A nanobody against a Rhipicephalinae transcription termination factor 2-like protein

The target, from transcription termination factor 2-like and possibly a single domain of it, had this sequence: MTRRKIKTLLDMLLKVREESNNQDKSVVVSRWTSLLSLVRHHLERRGIPSVTIQGSVPGHQRASYVAKFNEQRGGPTVMLLSLEAGGVGLNLVGGNHMFVLDVHW

The starting binder, a nanobody (VHH), had this sequence: QVQLVESGGGLVQAGGSLRLSCAASGSWDGEEFAGWYRQAPGKQRDFLAVITPSQPPDYADSVKGRFTISRDNAKNTAYLQMNSLKVEDTAVYYCAAIDPDDPDPQYWGQGTQVTVSS

This is the structural model for those sequences.
């Protein structure tokens, strides 16, 4: 079942990318960093740029990743965000869509 | 194709420990994710733990702190150390391999029975 949910997510991300001519940005949230790692793997294979914020990513690195994601033009179009990192109040004004992977493995 | 064989199950008293092994063969190249699941009679297969090449392991809440997943890439083997076992841990335990490059279903072993008596 986990593989169907990942496929569905990837299909939605690709659809967002196509319909917005690569302009819209998406935030993908999961409690499971291993699922985010799997999603990142598939994004890389498709040439879709992404950044990952998880665990205790140092503040300056986190700020850099958020700034790149929030750029109006260019930068990564997908933010992969662990649930624990999302609880620290990140400002993701660049994001147009949010997807929550609320399933287990 | 990857083939998986679980071992290490058995009968154990509540509070006891068991270590399960999952030996992989075939075209495993060490990039696969390894996972453990279990299925009690009449229930769906439940996720327990997963280990990847690059991230700390993830655990289901029901086993966190009691179970530890590990792997030995040289032996293509994953392990599940189960401590403080409870009667509700009684189930058939399955290992799984997830090939991140392959969109097809997870690969499963045949399972090993764990029975926890009070």
């Amino acid at each position: 079942m986990t593989r169907r949910k990942i496929k569905t997510l990837l299909d939605m991300l690709l659809k967002v990318r196509e319909e917005s001519n690569n302009q819209d940005k998406s935030v993908v949230v999961s409690r499971w960093t291993s699922l985010l790692s799997l999603v990142r793997h598939h994004l890389e294979r498709r040439g879709i740029p992404s950044v990952t914020i998880q665990g205790s990513v140092p503040g300056h690195q986190r700020a850099s990743y958020v700034a790149k994601f929030n750029e109006q033009r260019g930068g990564p179009t997908v933010m992969l965000l662990s649930l624990e990192a999302g609880g620290v109040g990140l400002n993701l004004v660049g994001g147009n869509h949010m997807f929550v992977l609320d399933v287990h493995w | 194709q990857v083939q998986l064989v679980e071992s290490g199950g058995g009968l154990v008293q509540a509070g006891g420990s068991l270590r399960l092994s999952c030996a992989a063969s075939g075209s495993w190249d060490g990039e696969e994710f390894a996972g453990w699941y279990r299925q009690a009679p009449g229930k769906q297969r439940d996720f327990l733990a997963v280990i990847t090449p690059s991230q700390p392991p993830d655990y289901a809440d029901s086993v966190k702190g009691r179970f530890t997943i590990s792997r030995d890439n040289a032996k293509n083997t994953a392990y599940l150390q189960m401590n403080s076992l409870k009667v509700e841990d009684t189930a058939v335990y399955y290992c799984a391999a997830i090939d991140p490059d392959d969109p097809d279903p997870q690969y499963w072993g045949q399972g090993t029975q764990v029975t926890v008596s009070s």

Residues are numbered sequentially along each chain, without an antibody numbering scheme. All structures and binding outcomes described here were computed, and none was measured.

The site centred on the target's W105 and W32, two loop residues, and a nearby helix carrying T33, S34 and L38. The binder's F33, Y37, F47, V50 and I98 gathered around target W105, while its D58 hydrogen-bonded to target T33 and S34. The binder's third complementarity-determining loop, CDR3, reached the target's R3, H41, H42 and R45. Each round edited the running best, initially the starting design.

Round 1 tried D102->A. With this edit, the modelled binder appeared to bind the target less tightly. D102, in CDR3, had hydrogen-bonded through its backbone to target R3, and the variant could not be placed reliably. Alanine retains that backbone, so the contact alone did not explain the loss, although a negative charge near arginine may have helped the loop as it then lay. The starting design remained the running best.

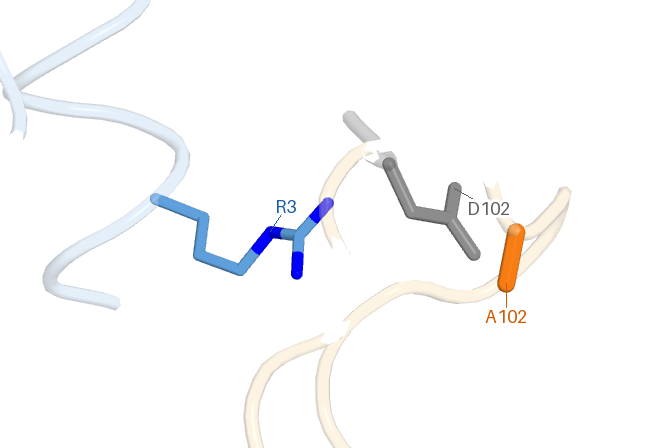
D102->A near target R3, overlaid on the earlier pose, with the old side chain gray, the new one orange and target residues blue. Each close-up shows one of several predicted models, with close polar atoms joined by dashes; a bond that most other predictions lack is treated as absent in the text.

Round 2 combined F33->L, D102->A and P103->L. With these in place, predicted binding was far stronger than for the running best. The pose shifted. Binder P103 had only grazed target R3, whereas L103 packed against the target's K5, I6, L35 and V103. Binder A102 lay against target R3 and made backbone hydrogen bonds to R3 and K5. Binder D101 left target H41 and R45 for R4 and K5, and P100 lost its bond to target H42. In CDR1, L33 kept the phenylalanine's contact with target W105 but not with L38.

Burying leucine in a largely nonpolar patch was a plausible source of the gain, though it was not tested alone. The alanine that had been unfavorable by itself was evidently acceptable in this company. All three edits were carried forward.

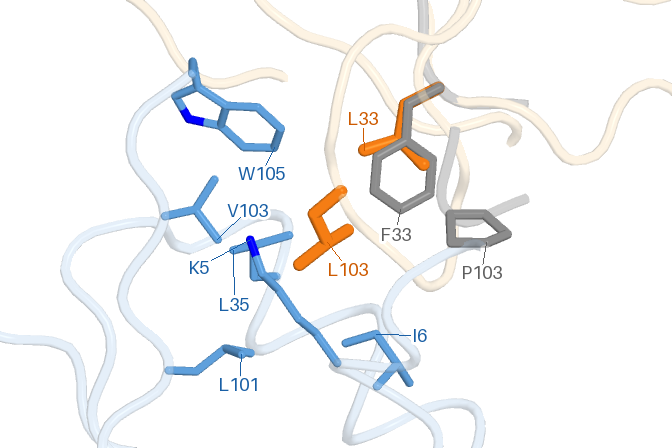
P103->L and F33->L with target K5, I6, L35, V103 and W105, the old binder overlaid on the new pose.

Round 3 tried Y59->F, D101->Y and A102->T. Relative to the running best, they made the predicted interaction much weaker. Binder D101 had hydrogen-bonded through its side chain to the backbone of target K5, I6 and K7, an arrangement suggesting a carboxylate capping the start of a helix. Tyrosine lost these side-chain bonds, keeping a backbone bond to target I6 and reaching K7, L10 and H42. Binder T102 lost alanine's hold on target R3 and scarcely met K5, while position 59 stayed marginal to target W32. New contacts from binder E31 to target R45 and binder P100 to target L38 apparently did not compensate. The edits were discarded.

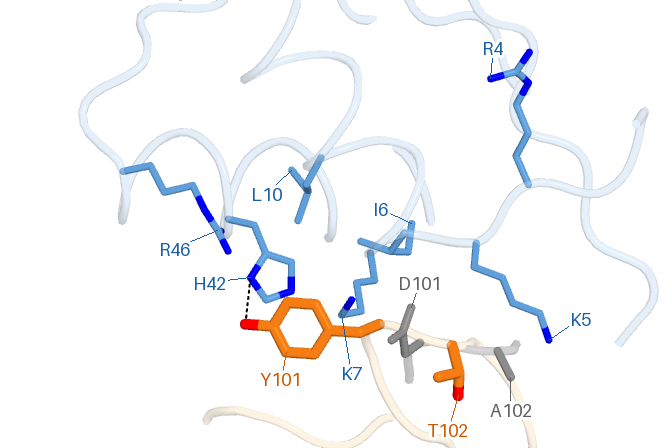
D101->Y and A102->T with target R4, K5, I6, K7, L10 and H42.

Round 4 paired Q55->L with I98->Y. With both, the binder was predicted to bind far less tightly, and no dependable pose emerged. In CDR2, Q55 had rested on target S37, and in CDR3, I98 had packed against target W105. Tyrosine may have crowded the tryptophan, or leucine may have suited the polar serine poorly. Neither was kept.

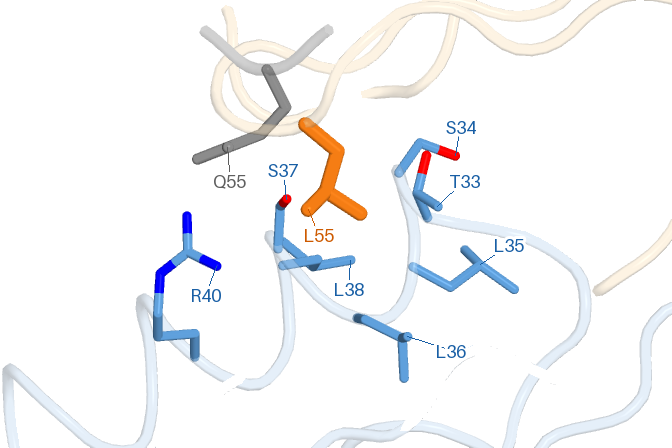
Q55->L near target S34, S37 and L38, overlaid on the earlier pose.

Round 5 tried A102->Y and L103->Y. With these in place, computed binding was much weaker than for the running best. The binder's alanine had lain against target R3, and its leucine against target K5, I6, L35 and V103. The variant's placement was uncertain, but adjacent aromatic rings were plausibly too bulky for so close an approach. Both edits were dropped.

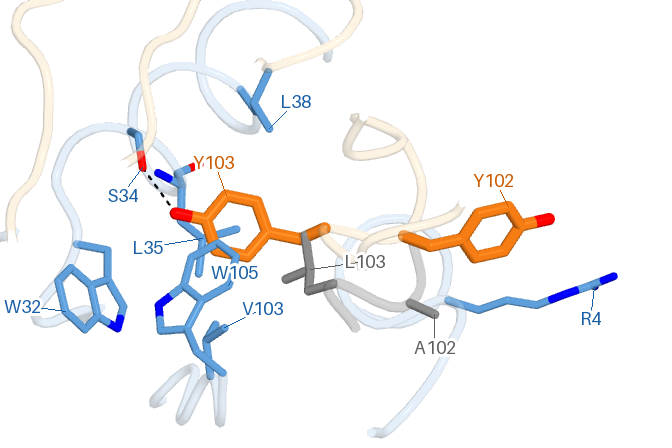
L103->Y and A102->Y with target R4, W32, L35, V103 and W105.

Round 6 joined D99->L with L103->F. Relative to the running best, the pair made the modelled interaction far weaker and left the pose unresolved. Binder D99 had no lasting target contact, though it may have helped shape CDR3. Phenylalanine preserved the nonpolar character of position 103, but its flat ring may have fitted between target I6, L35 and V103 less well than branched leucine. The running best stood.

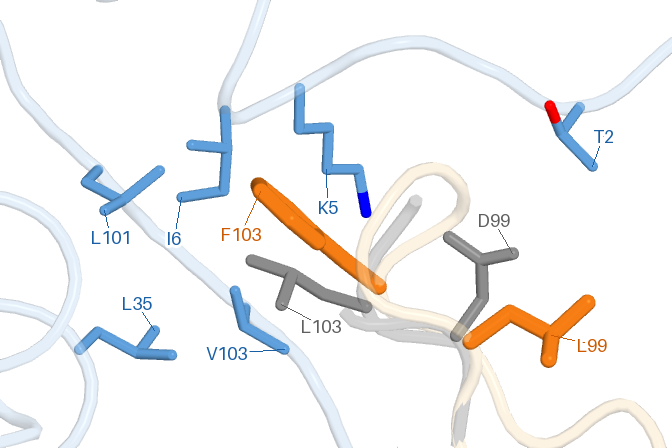
L103->F and D99->L with target K5, I6, L35 and V103, overlaid on the earlier pose.

Round 7 tried Q55->G and D104->E. With these edits, the binder appeared in the model to bind more tightly. Glycine gave up the glutamine's contact with target S37. Binder D104 had formed salt bridges with target R3 and K5, and the longer glutamate kept only the one to K5. The contacts therefore did not explain the gain, which might have come from a more relaxed loop. Both edits entered the running best.

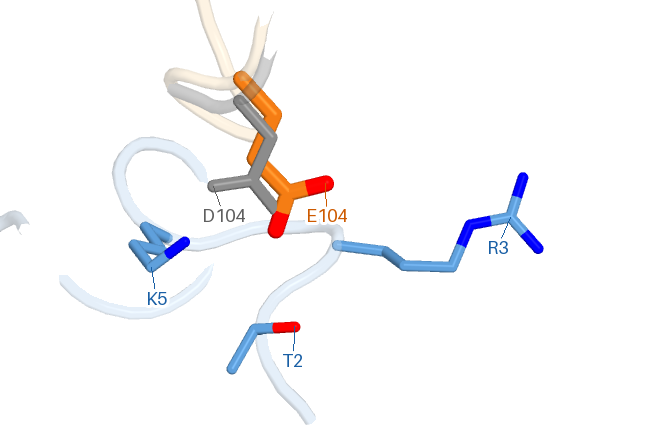
D104->E with target T2, R3 and K5.

Round 8 combined V50->P, T52->E and A102->T. With them in place, predicted binding was much weaker than for the running best, and the complex had no reliable arrangement. Binder V50 had packed on target W105, T52 on target S34, and A102 on target R3. Proline could have distorted the backbone leading into CDR2, glutamate put a charge at a close contact, and threonine added branching beside the CDR3 backbone. Any of these could have contributed, and none was retained.

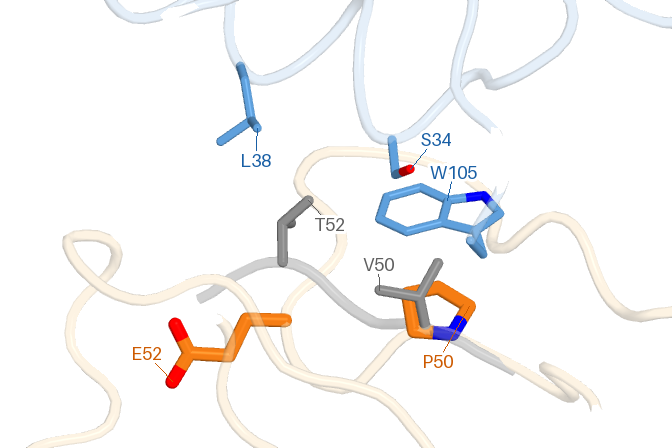
T52->E and V50->P with target S34, L38 and W105, overlaid on the earlier pose.

Round 9 tried Y59->S. Relative to the running best, it made the predicted interaction neither appreciably stronger nor weaker. Both residues merely brushed target W32, so this CDR2 ring seemed to contribute little. Its dispensability also suggested that the milder Y59->F had not driven the loss in round 3. The running best kept its tyrosine.

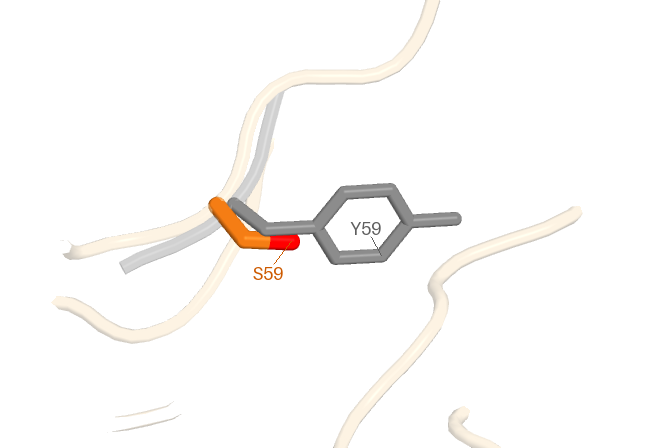
Y59->S, with no target residue near enough to be drawn.

Round 10 paired L33->A with D101->N. With both, the binder was expected to bind far less tightly, and its position was uncertain. Alanine shortened a side chain that had packed on target W105. Asparagine resembles aspartate in shape but is uncharged, and would probably be a poorer partner for the backbone amides of target K5, I6 and K7. The two effects could not be separated, and both edits were set aside.

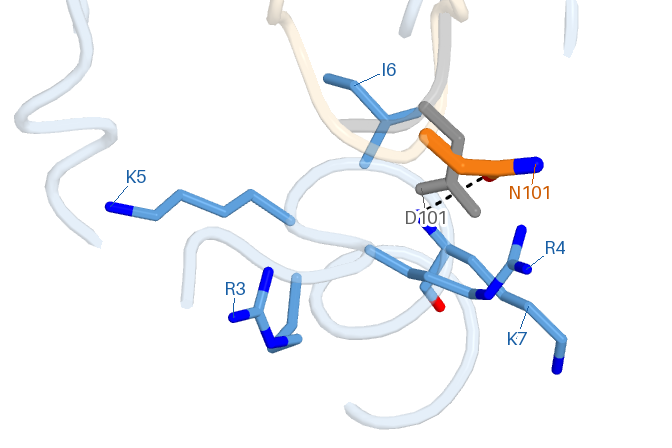
D101->N with target R3, R4, K5, I6 and K7.

Round 11 tried D58->Y and E104->R. With these in place, modelled binding was far weaker than for the running best, with no trustworthy pose. Binder D58, in CDR2, had packed on target W32 and S34 and hydrogen-bonded to the backbone and side chains of T33 and S34. Tyrosine was unlikely to reproduce that compact network. Arginine, meanwhile, replaced the salt-bridge partner of target K5 with a like charge. Neither edit was carried forward.

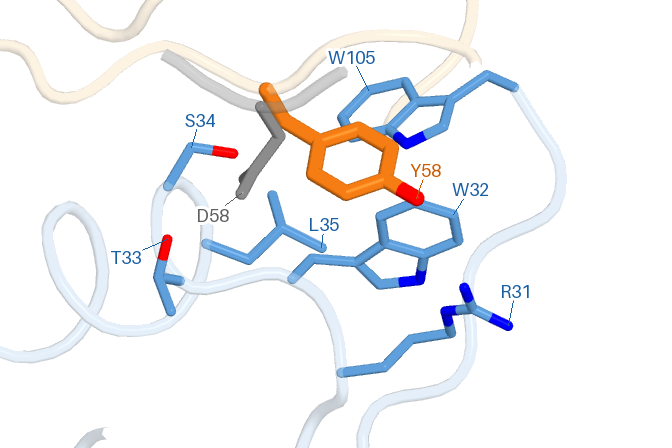
D58->Y with target R31, W32, T33 and S34.

Round 12 combined D101->Q and L103->W. Relative to the running best, they made the computed interaction much weaker. Binder Q101 retained backbone pairing with target K5 and I6 but lost the side-chain hydrogen bonds. Binder W103 kept leucine's partners and also reached target L101 and W105, while binder E104 lost its salt bridge to target K5. Broader nonpolar contact apparently could not offset the lost polar interactions, or came with strain. The running best was unchanged.

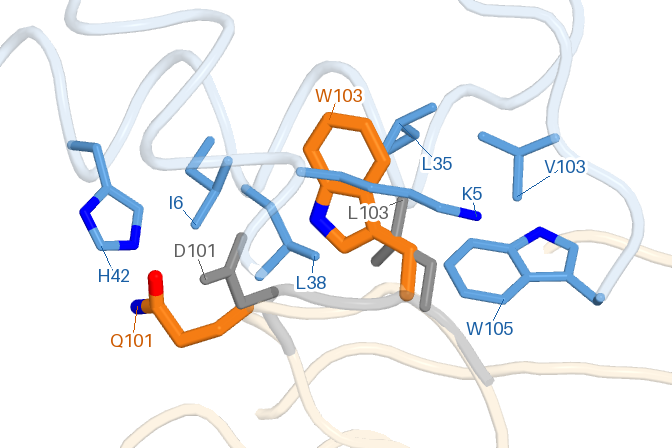
L103->W and D101->Q with target K5, I6, L35, V103 and W105.

Round 13 tried P56->N. With this edit, the binder was predicted to bind more tightly. The CDR2 proline had simply packed on target S37, and asparagine kept that contact while adding a hydrogen bond to it. Because the edit came alone, the gain belonged to this position, probably through giving the serine a polar partner. The variant became the running best.

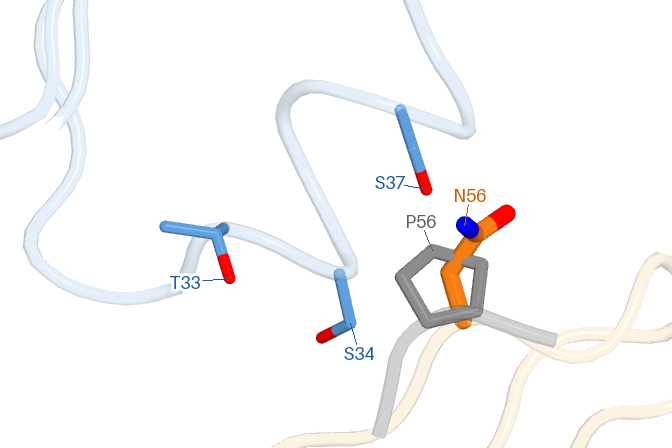
P56->N with target T33, S34 and S37.

Round 14 paired D58->W with A102->K. With these in place, predicted binding was far weaker than for the running best, and no convincing pose was found. Tryptophan removed the carboxylate serving target T33 and S34. Lysine brought length and positive charge to where alanine had nestled by target R3 and K5. Crowding, lost hydrogen bonds and repulsion were all plausible, and both edits were discarded.

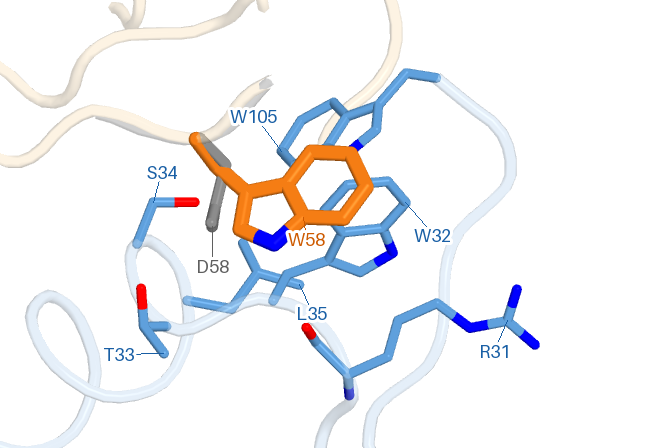
D58->W with target W32, T33 and S34, overlaid on the earlier pose.

Round 15 tried N56->D and E104->P. Relative to the running best, they left the predicted interaction about as strong. Aspartate preserved both packing and hydrogen bonding with target S37. Proline gave up the salt bridge to target K5, and binder D101 lost its backbone pairing with K5 and I6 and its packing on K7. Binder P100, however, gained contacts with target I6, L35 and W105, so the loop seemed to have traded one set of interactions for another. The running best was retained.

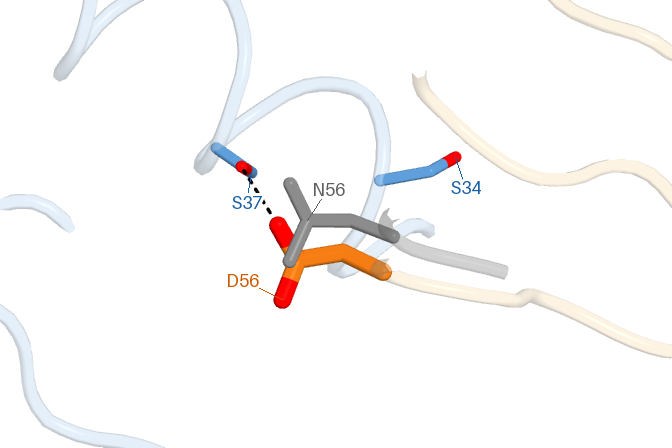
N56->D with target S34 and S37.

Round 16 combined D58->S, D99->N and D101->L. With these edits, the modelled binder appeared to bind much less tightly and could not be positioned with confidence. Binder D99 had lacked a regular target partner, but D58 and D101 had both gripped target backbone. Serine was probably too short to replace the bonds to target T33 and S34, and leucine's side chain could offer none to target K5, I6 and K7. The edits were not kept.

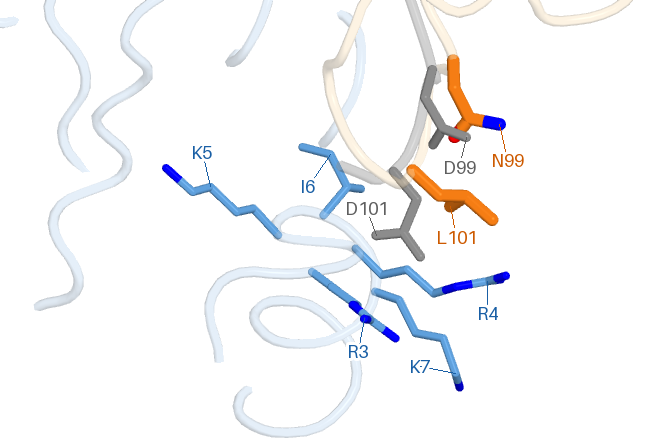
D101->L and D99->N with target R3, R4, K5, I6 and K7, overlaid on the earlier pose.

The best design overall came from round 13 and carried F33->L, Q55->G, P56->N, D102->A, P103->L and D104->E. It was predicted to bind far more strongly than the starting design, with a confidently modelled interface. Its sequence was: QVQLVESGGGLVQAGGSLRLSCAASGSWDGEELAGWYRQAPGKQRDFLAVITPSGNPDYADSVKGRFTISRDNAKNTAYLQMNSLKVEDTAVYYCAAIDPDALEPQYWGQGTQVTVSS

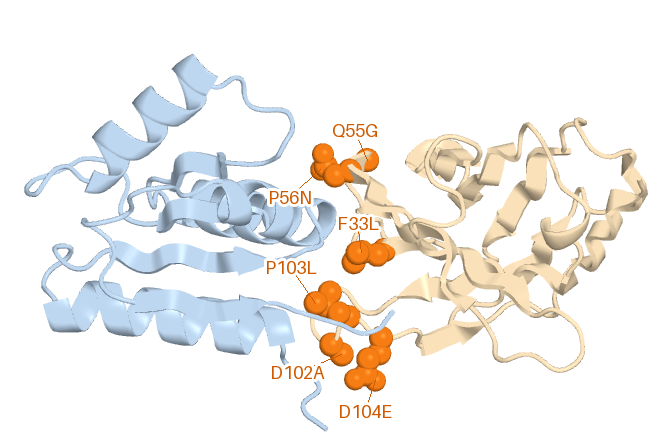
The whole final complex, with the target pale blue, the binder pale orange and side chains that differ from the start as orange spheres.

For this target, the predictions favored nonpolar packing flanked by short polar anchors. Binder L33, Y37, F47, V50 and I98 surrounded target W105, and binder L103 occupied the patch formed by target K5, I6, L35 and V103. Aspartate was favored at binder 58, facing target T33 and S34, and at binder 101, facing the backbone of target K5, I6 and K7. Binder 56 suited a small hydrogen-bonding partner for target S37, and alanine suited 102 once the loop had shifted. Glutamate at 104 complemented target K5, though that salt bridge could be traded away, while 55 and 59 needed no large side chain.

The predictions disfavored variants that replaced either anchoring aspartate, enlarged A102 or put an aromatic ring at binder 103. Those changes always came with other edits, so they mark features worth preserving without establishing the cost of each alone.